# Designing a minibinder against a CENP-V/GFA domain

The surface this binder covers consists of an exposed target strand, the aromatic side chains beside it, and neighboring loops. The target is a CENP-V/GFA domain-containing protein from Hyphomicrobiales, and the binder is an 87-residue miniprotein that meets it with a strand and helices.

Target sequence: MRIRTGSCLCGAVGYRVEGEPLRVGLCHCADCRKSSGSAFVFFAVWPRRAFSHSGEIATFAGRSFCPACGSRLFCLREDAAEIRLGSLDSPPTDLAGS

Starting binder: NLLDYLEKKVNDKFEIRSDFDESSAWVLEQIYLEFRNTKDPGLRKMYANIFRTFIVDALRYAKKNGDTELAERVKAVALKHIKEVEQ

Predicted starting complex, target first:
């Protein structure tokens, strides 16, 4: 079972996902551009049960971030955890297909 | 012909999540810039895959919706960079 970890810029928030993601994608909608400050966000989705986190988070419109440094990390739903892939500790080079 | 060529190369598991519009060609250019500016071979391969997938999905969307301007703008960016990305 593969484990991937991620964190915010300041290190106050960390997270862990277990196994392979259900899907990987890119969003370029205006909300994602405004919330990231980037032309797009690169994401992947795990089952909620495969996800855990530590540290204090804040959330706006379902988008969770570190309140100390502002890093946008994940969106949590009842059955899924969507990870902002730029927040992974190791680059996700094996997740965008071949 | 571009669409037919690229459809064989895309990963069906990878999702472009959002409709396409007048900003899409600019977004595609930004994906290319990430490819060009990244030195890690794994990340370059990843951005190349994303570049191809975005083109395919944008052109499919444009065809489905009869949006010839979208198709033309996306093709222009694609043709400008595709040889470099595919090397």
């Amino acid at each position: 079972m593969r484990i991937r970890t991620g964190s915010c810029l300041c290190g106050a928030v960390g997270y862990r996902v277990e196994g392979e993601p259900l899907r990987v994608g890119l969003c370029h909608c205006a909300d994602c551009r405004k919330s990231s400050g980037s032309a797009f966000v690169f994401f992947a989705v795990w089952p909620r049960r495969a996800f855990s986190h530590s540290g204090e988070i804040a959330t706006f419109a379902g988008r969770s971030f570190c309140p100390a440094c502002g890093s946008r990390l994940f969106c949590l739903r009842e059955d899924a955890a969507e990870i902002r892939l730029g927040s992974l500790d190791s680059p996700p080079t094996d997740l965008a297909g071949s | 012909n571009l669409l037919d060529y690229l459809e064989k190369k895309v990963n069906d598991k990878f999702e472009i999540r959002s409709d396409f519009d007048e900003s899409s060609a600019w977004v595609l250019e930004q994906i290319y810039l990430e490819f060009r500016n990244t030195k890690d071979p794994g990340l370059r391969k990843m951005y190349a895959n994303i570049f191809r997938t975005f083109i395919v999905d944008a052109l499919r969307y444009a065809k489905k919706n009869g949006d010839t301007e979208l198709a033309e703008r996306v093709k222009a960016v694609a043709l400008k960079h595709i040889k470099e990305v595919e090397q």

All structures and outcomes here are computed, not measured, and real binding may differ. Each design makes a substitution in the binder and is compared with the baseline, the best design up to that point.

## L43Q

What happens when Leu43, in the binder's third helix, becomes a polar glutamine?

Prediction: The substitution is neutral. Leucine rests against the target's Pro91 and Thr93, while glutamine keeps only Thr93. Binder Met46 also loses touch with target Phe42. These contacts seem to matter little, and the baseline stays.

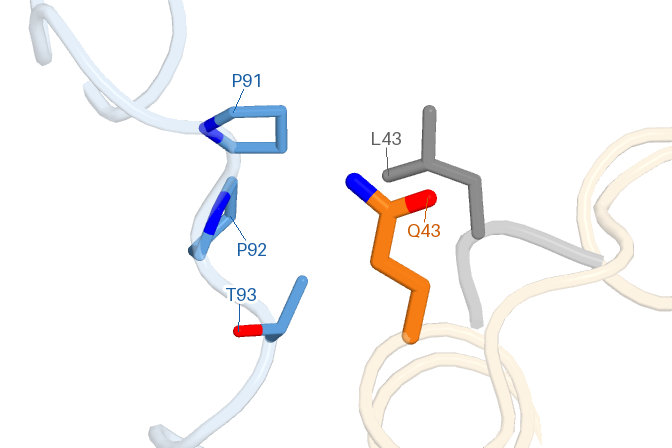
L43Q near target Pro91, Pro92 and Thr93, with the old side chain in gray, the new one in orange and target residues in blue. Each close-up shows one of several predicted models, with close polar atoms joined by dashes; a bond that most other predictions lack is treated as absent in the text.

## S18G

Ser18 sits in the loop just after the binder's strand. What if glycine replaces it?

Prediction: Affinity rises sharply. Serine hydrogen-bonds to the target's His28 and lies against His28 and Cys29, whereas glycine only grazes them. Elsewhere, binder Lys13 gains a backbone hydrogen bond with target Val24, and binder Glu15 reaches target Phe43. Glycine's small size and backbone freedom may let the strand settle more favorably. S18G enters the baseline.

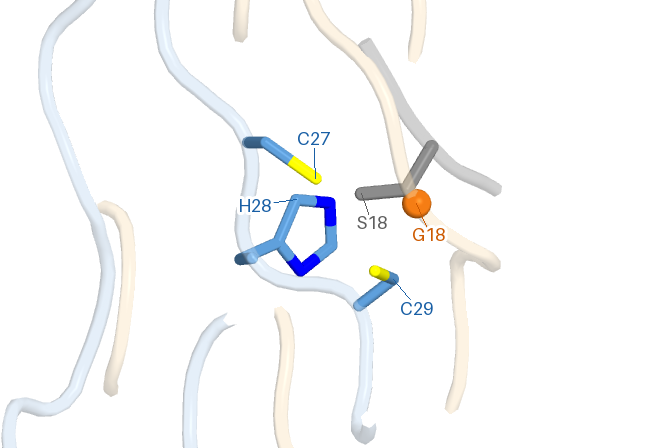
S18G beside target Cys27, His28 and Cys29.

## R17Q

How does the design respond when Arg17, on the binder's strand, becomes an uncharged glutamine?

Prediction: The modelled interface deteriorates. Glutamine still pairs its backbone with the target's Leu26 and His28 and touches Cys27 and Phe43, but it loses arginine's salt bridge to target Glu82. That attraction apparently outweighs the cost of placing a positive charge near target Arg77. Arg17 is kept.

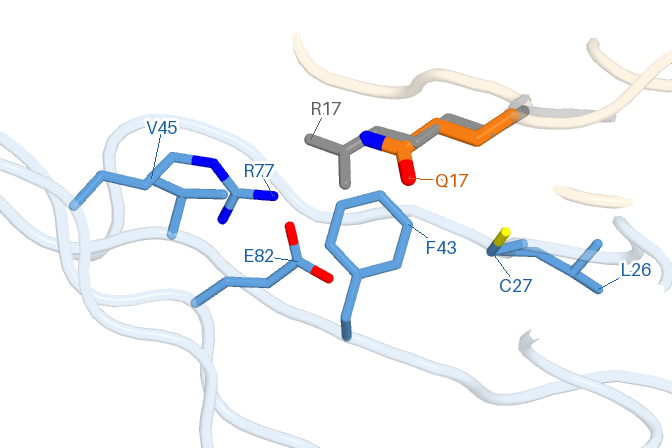
R17Q with target Leu26, Cys27, Phe43, Val45, Arg77 and Glu82.

## T53I

What does isoleucine do in place of Thr53, in the third helix?

Prediction: It diminishes binding. Neither residue makes lasting contact with the target, so direct contacts do not explain the result. Binder Phe14 shifts its packing, and binder Lys13 loses its backbone bond with target Val24, which suggests an indirect effect on the strand. Threonine stays.

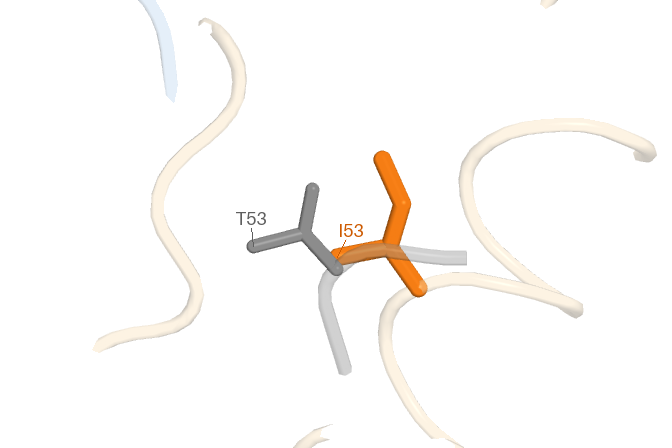
T53I, with no target residue near enough to be drawn.

## D19P

Proline restricts the backbone. What follows when it replaces Asp19 in the loop after the strand?

Prediction: Affinity is essentially unchanged. Aspartate only brushes the target's His28, while the proline variant makes a backbone hydrogen bond to His28 and leans on Cys29. Binder Phe14 meanwhile loses target Gly97. The added contacts bring no net advantage, so D19P is set aside.

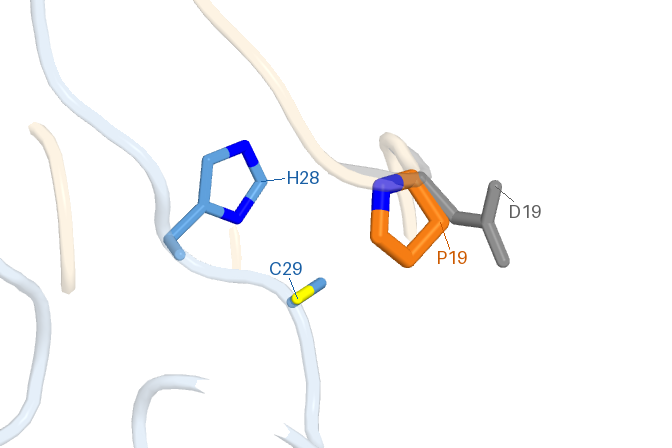
D19P next to target His28 and Cys29.

## N11S

What if Asn11, in the loop before the strand, shrinks to serine?

Prediction: The substitution is harmless. Asparagine makes glancing contact with the target's Gly97 and Ser98, and serine has no consistent partner. There seems to be little to lose here, and a new contact between binder Val27 and target Phe40 does not tip the balance. Asn11 remains.

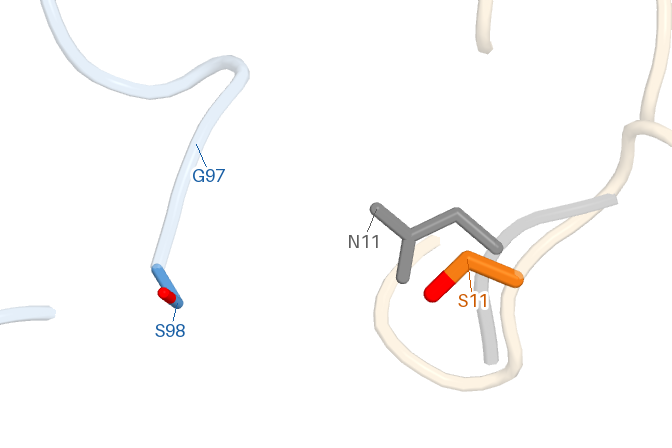
N11S near target Gly97 and Ser98.

## F54V

How does the third helix fare with valine in place of Phe54?

Prediction: The substitution is deleterious. The phenylalanine ring lies against the target's His28, which the shorter valine does not reach. The backbone bond between binder Lys13 and target Val24 also disappears. The ring probably both covers the histidine and helps position the binder, and it is retained.

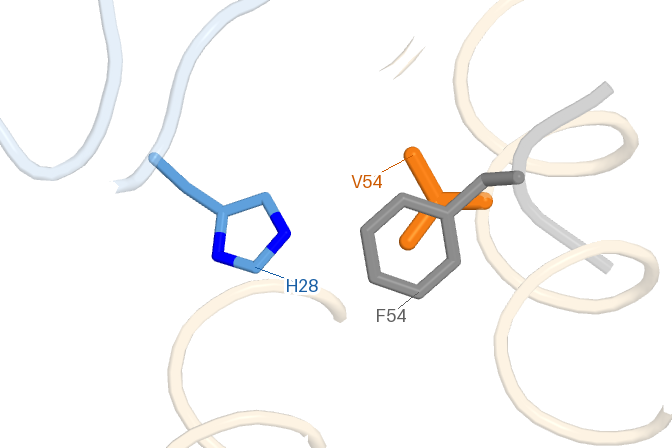
F54V beside target His28.

## F14L

Phe14 lies on the binder's strand. What happens with leucine, which is hydrophobic but not aromatic?

Prediction: Affinity falls. Phenylalanine touches the target's Val24, Ala96 and Gly97, and leucine keeps Val24 and Ala96 only. A broad, flat ring may fill this space between the target's strand and loop better than a branched chain does. The baseline keeps Phe14.

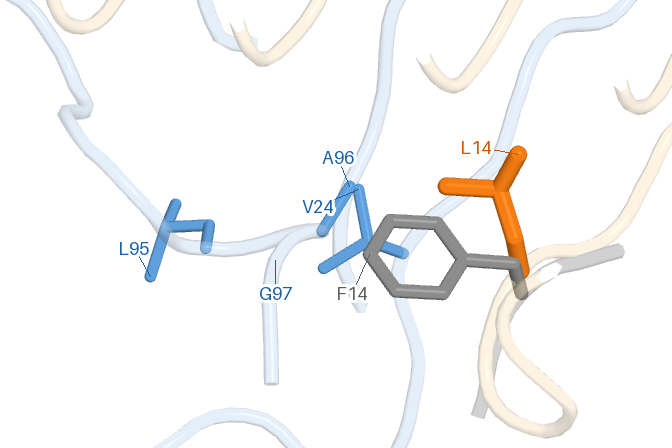
F14L among target Val24, Leu95, Ala96 and Gly97.

## E15F

One position along the strand, what comes of exchanging the charged Glu15 for phenylalanine?

Prediction: The exchange boosts binding. Glutamate forms a salt bridge with the target's Arg23 and touches Phe43. Phenylalanine gives up the bridge but spreads across target Arg23, Val24, Gly25, Phe43 and Val45, while the backbone bonds to Val24 and Leu26 persist. Covering this largely nonpolar patch appears to be worth more than the charge pair. E15F joins S18G in the baseline.

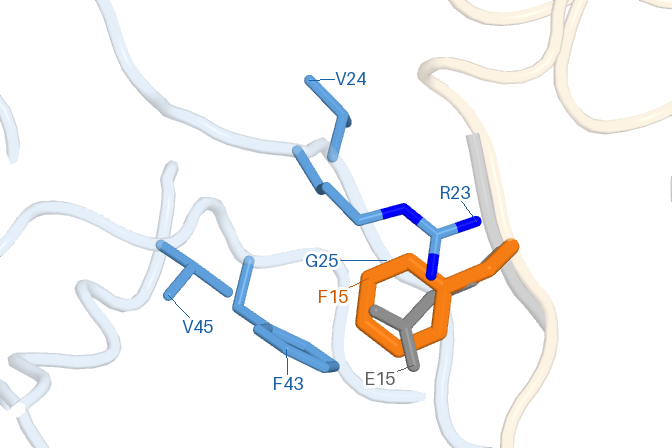
E15F against target Arg23, Val24, Gly25, Phe43 and Val45.

## F15I

At the same position, how does isoleucine compare with the new phenylalanine?

Prediction: The substitution is neutral. Isoleucine touches only the target's Arg23 and Phe43 with its packing contacts, and it preserves the backbone pairing. Hydrophobic character therefore seems more important here than an aromatic ring, and isoleucine's preference for strands may offset its smaller reach. Phe15 stays.

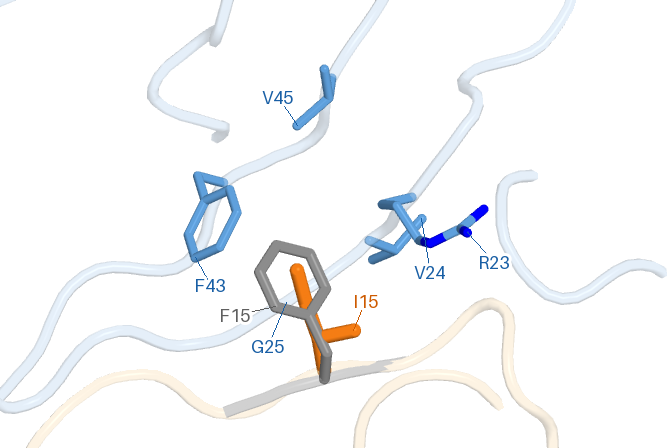
F15I against target Arg23, Val24, Gly25, Phe43 and Val45.

## E34R

What does reversing the charge of Glu34, in the second helix, do?

Prediction: Affinity holds steady. Glutamate and arginine both lie against the target's Phe40, and neither forms a salt bridge with the target. The contact plausibly uses the hydrocarbon portion of either side chain, making the sign of the charge unimportant. The baseline is unchanged.

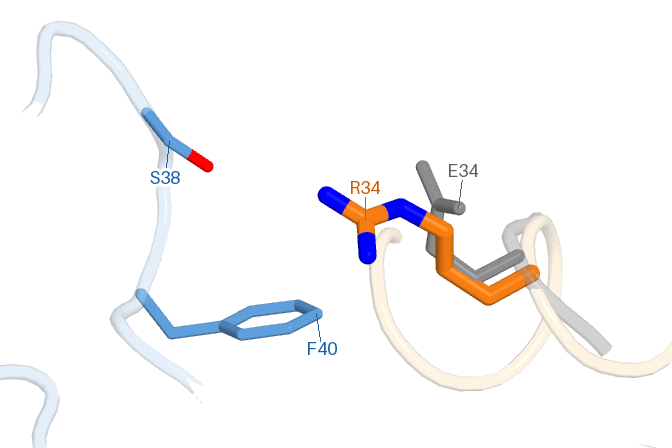
E34R near target Ser38 and Phe40.

## F14M

What happens when Phe14 becomes a long, flexible methionine?

Prediction: The substitution is harmful. Both residues touch the target's Val24 and Ala96, but nearby contacts fall away: binder Asp12 and Lys13 lose target Arg23, and binder Lys45 loses Ala96. Together with F14L, this suggests that the ring's shape matters beyond its hydrophobicity. Phe14 is kept.

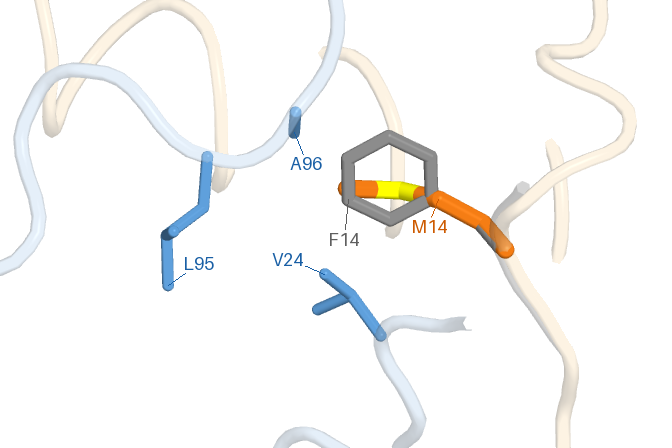
F14M among target Val24, Leu95 and Ala96.

## I50V

Valine is a methylene group smaller than isoleucine. What does that difference do at position 50 in the third helix?

Prediction: The modelled interface improves. Both side chains contact the target's Leu26 and Phe42, but with valine, binder Ile16 also meets Leu26 and binder Tyr47 meets target Phe40. Slightly less bulk may allow the neighbors to close in on this hydrophobic surface. I50V is carried forward.

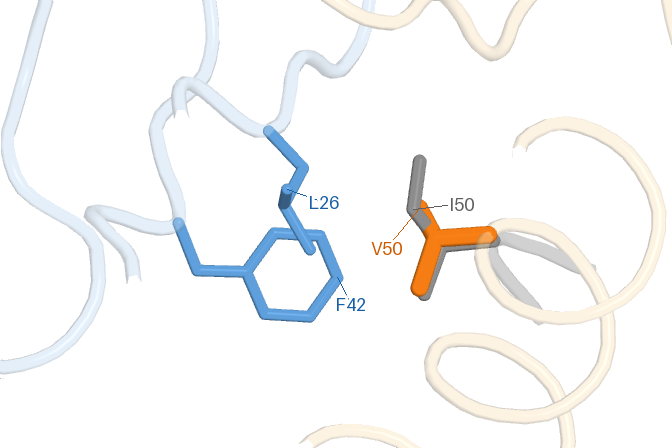
I50V facing target Leu26 and Phe42.

## K13I

Lys13 comes just before the binder's strand. What is the effect of isoleucine there?

Prediction: Affinity falls steeply. Isoleucine keeps the backbone bond with the target's Val24 and adds packing on Arg23, but loses lysine's hydrogen bond to the backbone of target Leu95. That loss may contribute, or a branched side chain may suit this loop poorly. The contacts alone do not account for so large a drop. Lys13 stays.

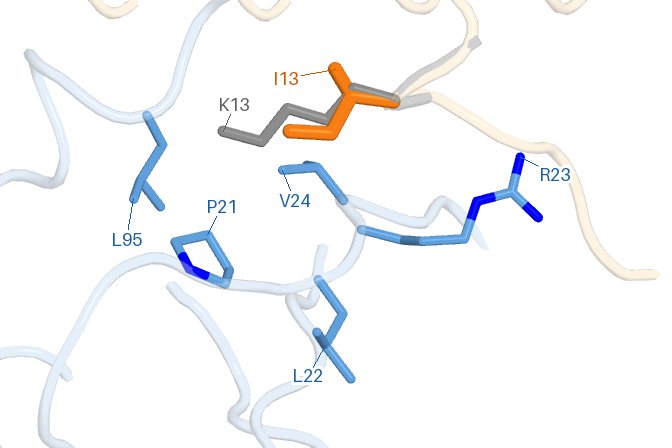
K13I with target Pro21, Leu22, Arg23, Val24 and Leu95.

## F15E

With Val50 now in place, what if position 15 returns to glutamate?

Prediction: The reversal is strongly deleterious. The salt bridge to the target's Arg23 returns, but the packing across Val24, Gly25, Phe43 and Val45 is lost. Binder Lys13 also loses its hydrogen bonds to target Val24 and Leu95. This agrees with the earlier inference that the patch prefers a nonpolar partner, and Phe15 remains.

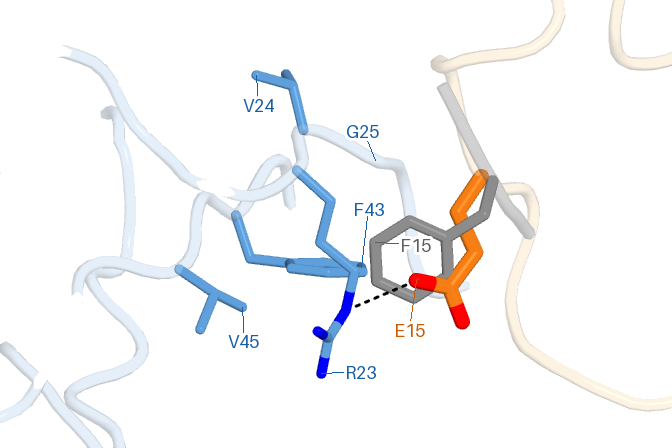
F15E against target Arg23, Val24, Gly25, Phe43 and Val45.

## N49V

How does valine perform in place of the polar Asn49, in the third helix?

Prediction: The substitution is beneficial. Both residues only skim the target's Ala96, so the effect is probably indirect, perhaps through nonpolar support of nearby binder side chains. Binder Phe14 gains packing on target Phe42 and Leu95. Binder Lys13 loses its hydrogen bond to Leu95, so that bond is apparently dispensable here. N49V enters the baseline.

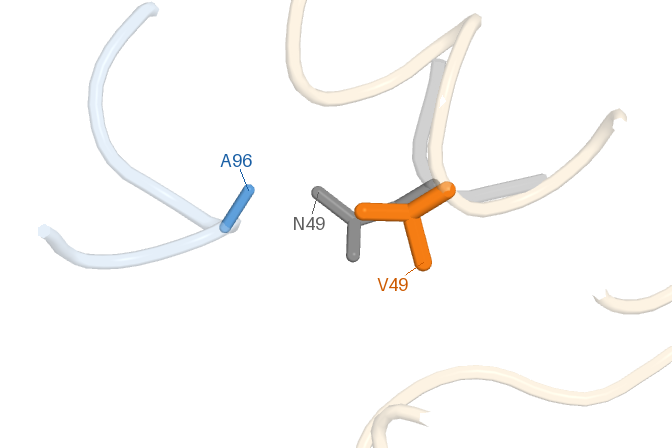
N49V near target Ala96.

## The resulting design

The best design overall is E15F/S18G/N49V/I50V. Its predicted affinity is far above that of the starting binder, and its interface is modelled with confidence.

Final binder: NLLDYLEKKVNDKFFIRGDFDESSAWVLEQIYLEFRNTKDPGLRKMYAVVFRTFIVDALRYAKKNGDTELAERVKAVALKHIKEVEQ

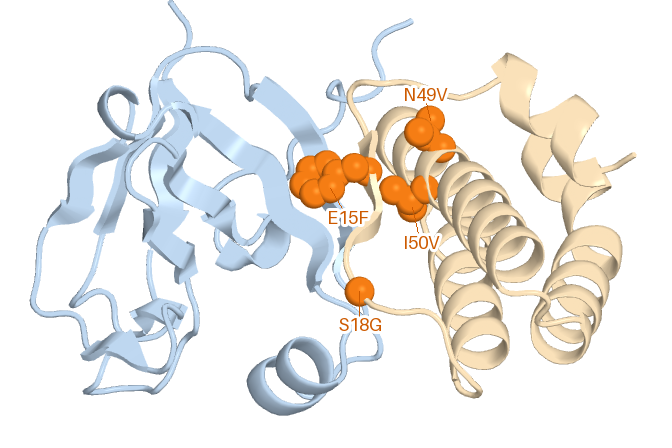
The whole final complex, with the target in pale blue, the binder in pale orange and side chains that differ from the start as orange spheres.

## What this target wants from a binder

The predictions favor a binder strand that pairs its backbone with the target from Val24 to His28. Along that strand, binder position 14 does best with an aromatic ring, which ends up among target Val24, Phe42, Leu95 and Ala96. Position 15 needs a hydrophobic side chain, phenylalanine or isoleucine, over target Arg23 and Phe43. Arg17 supplies a positive partner for target Glu82. On either side of the strand, lysine is favored at 13 and glycine at 18.

In the binder's third helix, the predictions favor compact valines at 49 and 50, with Val50 against target Leu26 and Phe42, and a large ring at 54 against target His28. Binder positions 11, 19, 34 and 43 tolerate the substitutions tried.

The choices to avoid, by these predictions, are glutamate at 15, leucine or methionine at 14, glutamine at 17, serine at 18, valine at 54, and isoleucine at 13 or 53. A salt bridge or hydrogen bond is worth judging by its surroundings, since the computed gains at positions 15 and 18 both come with giving one up.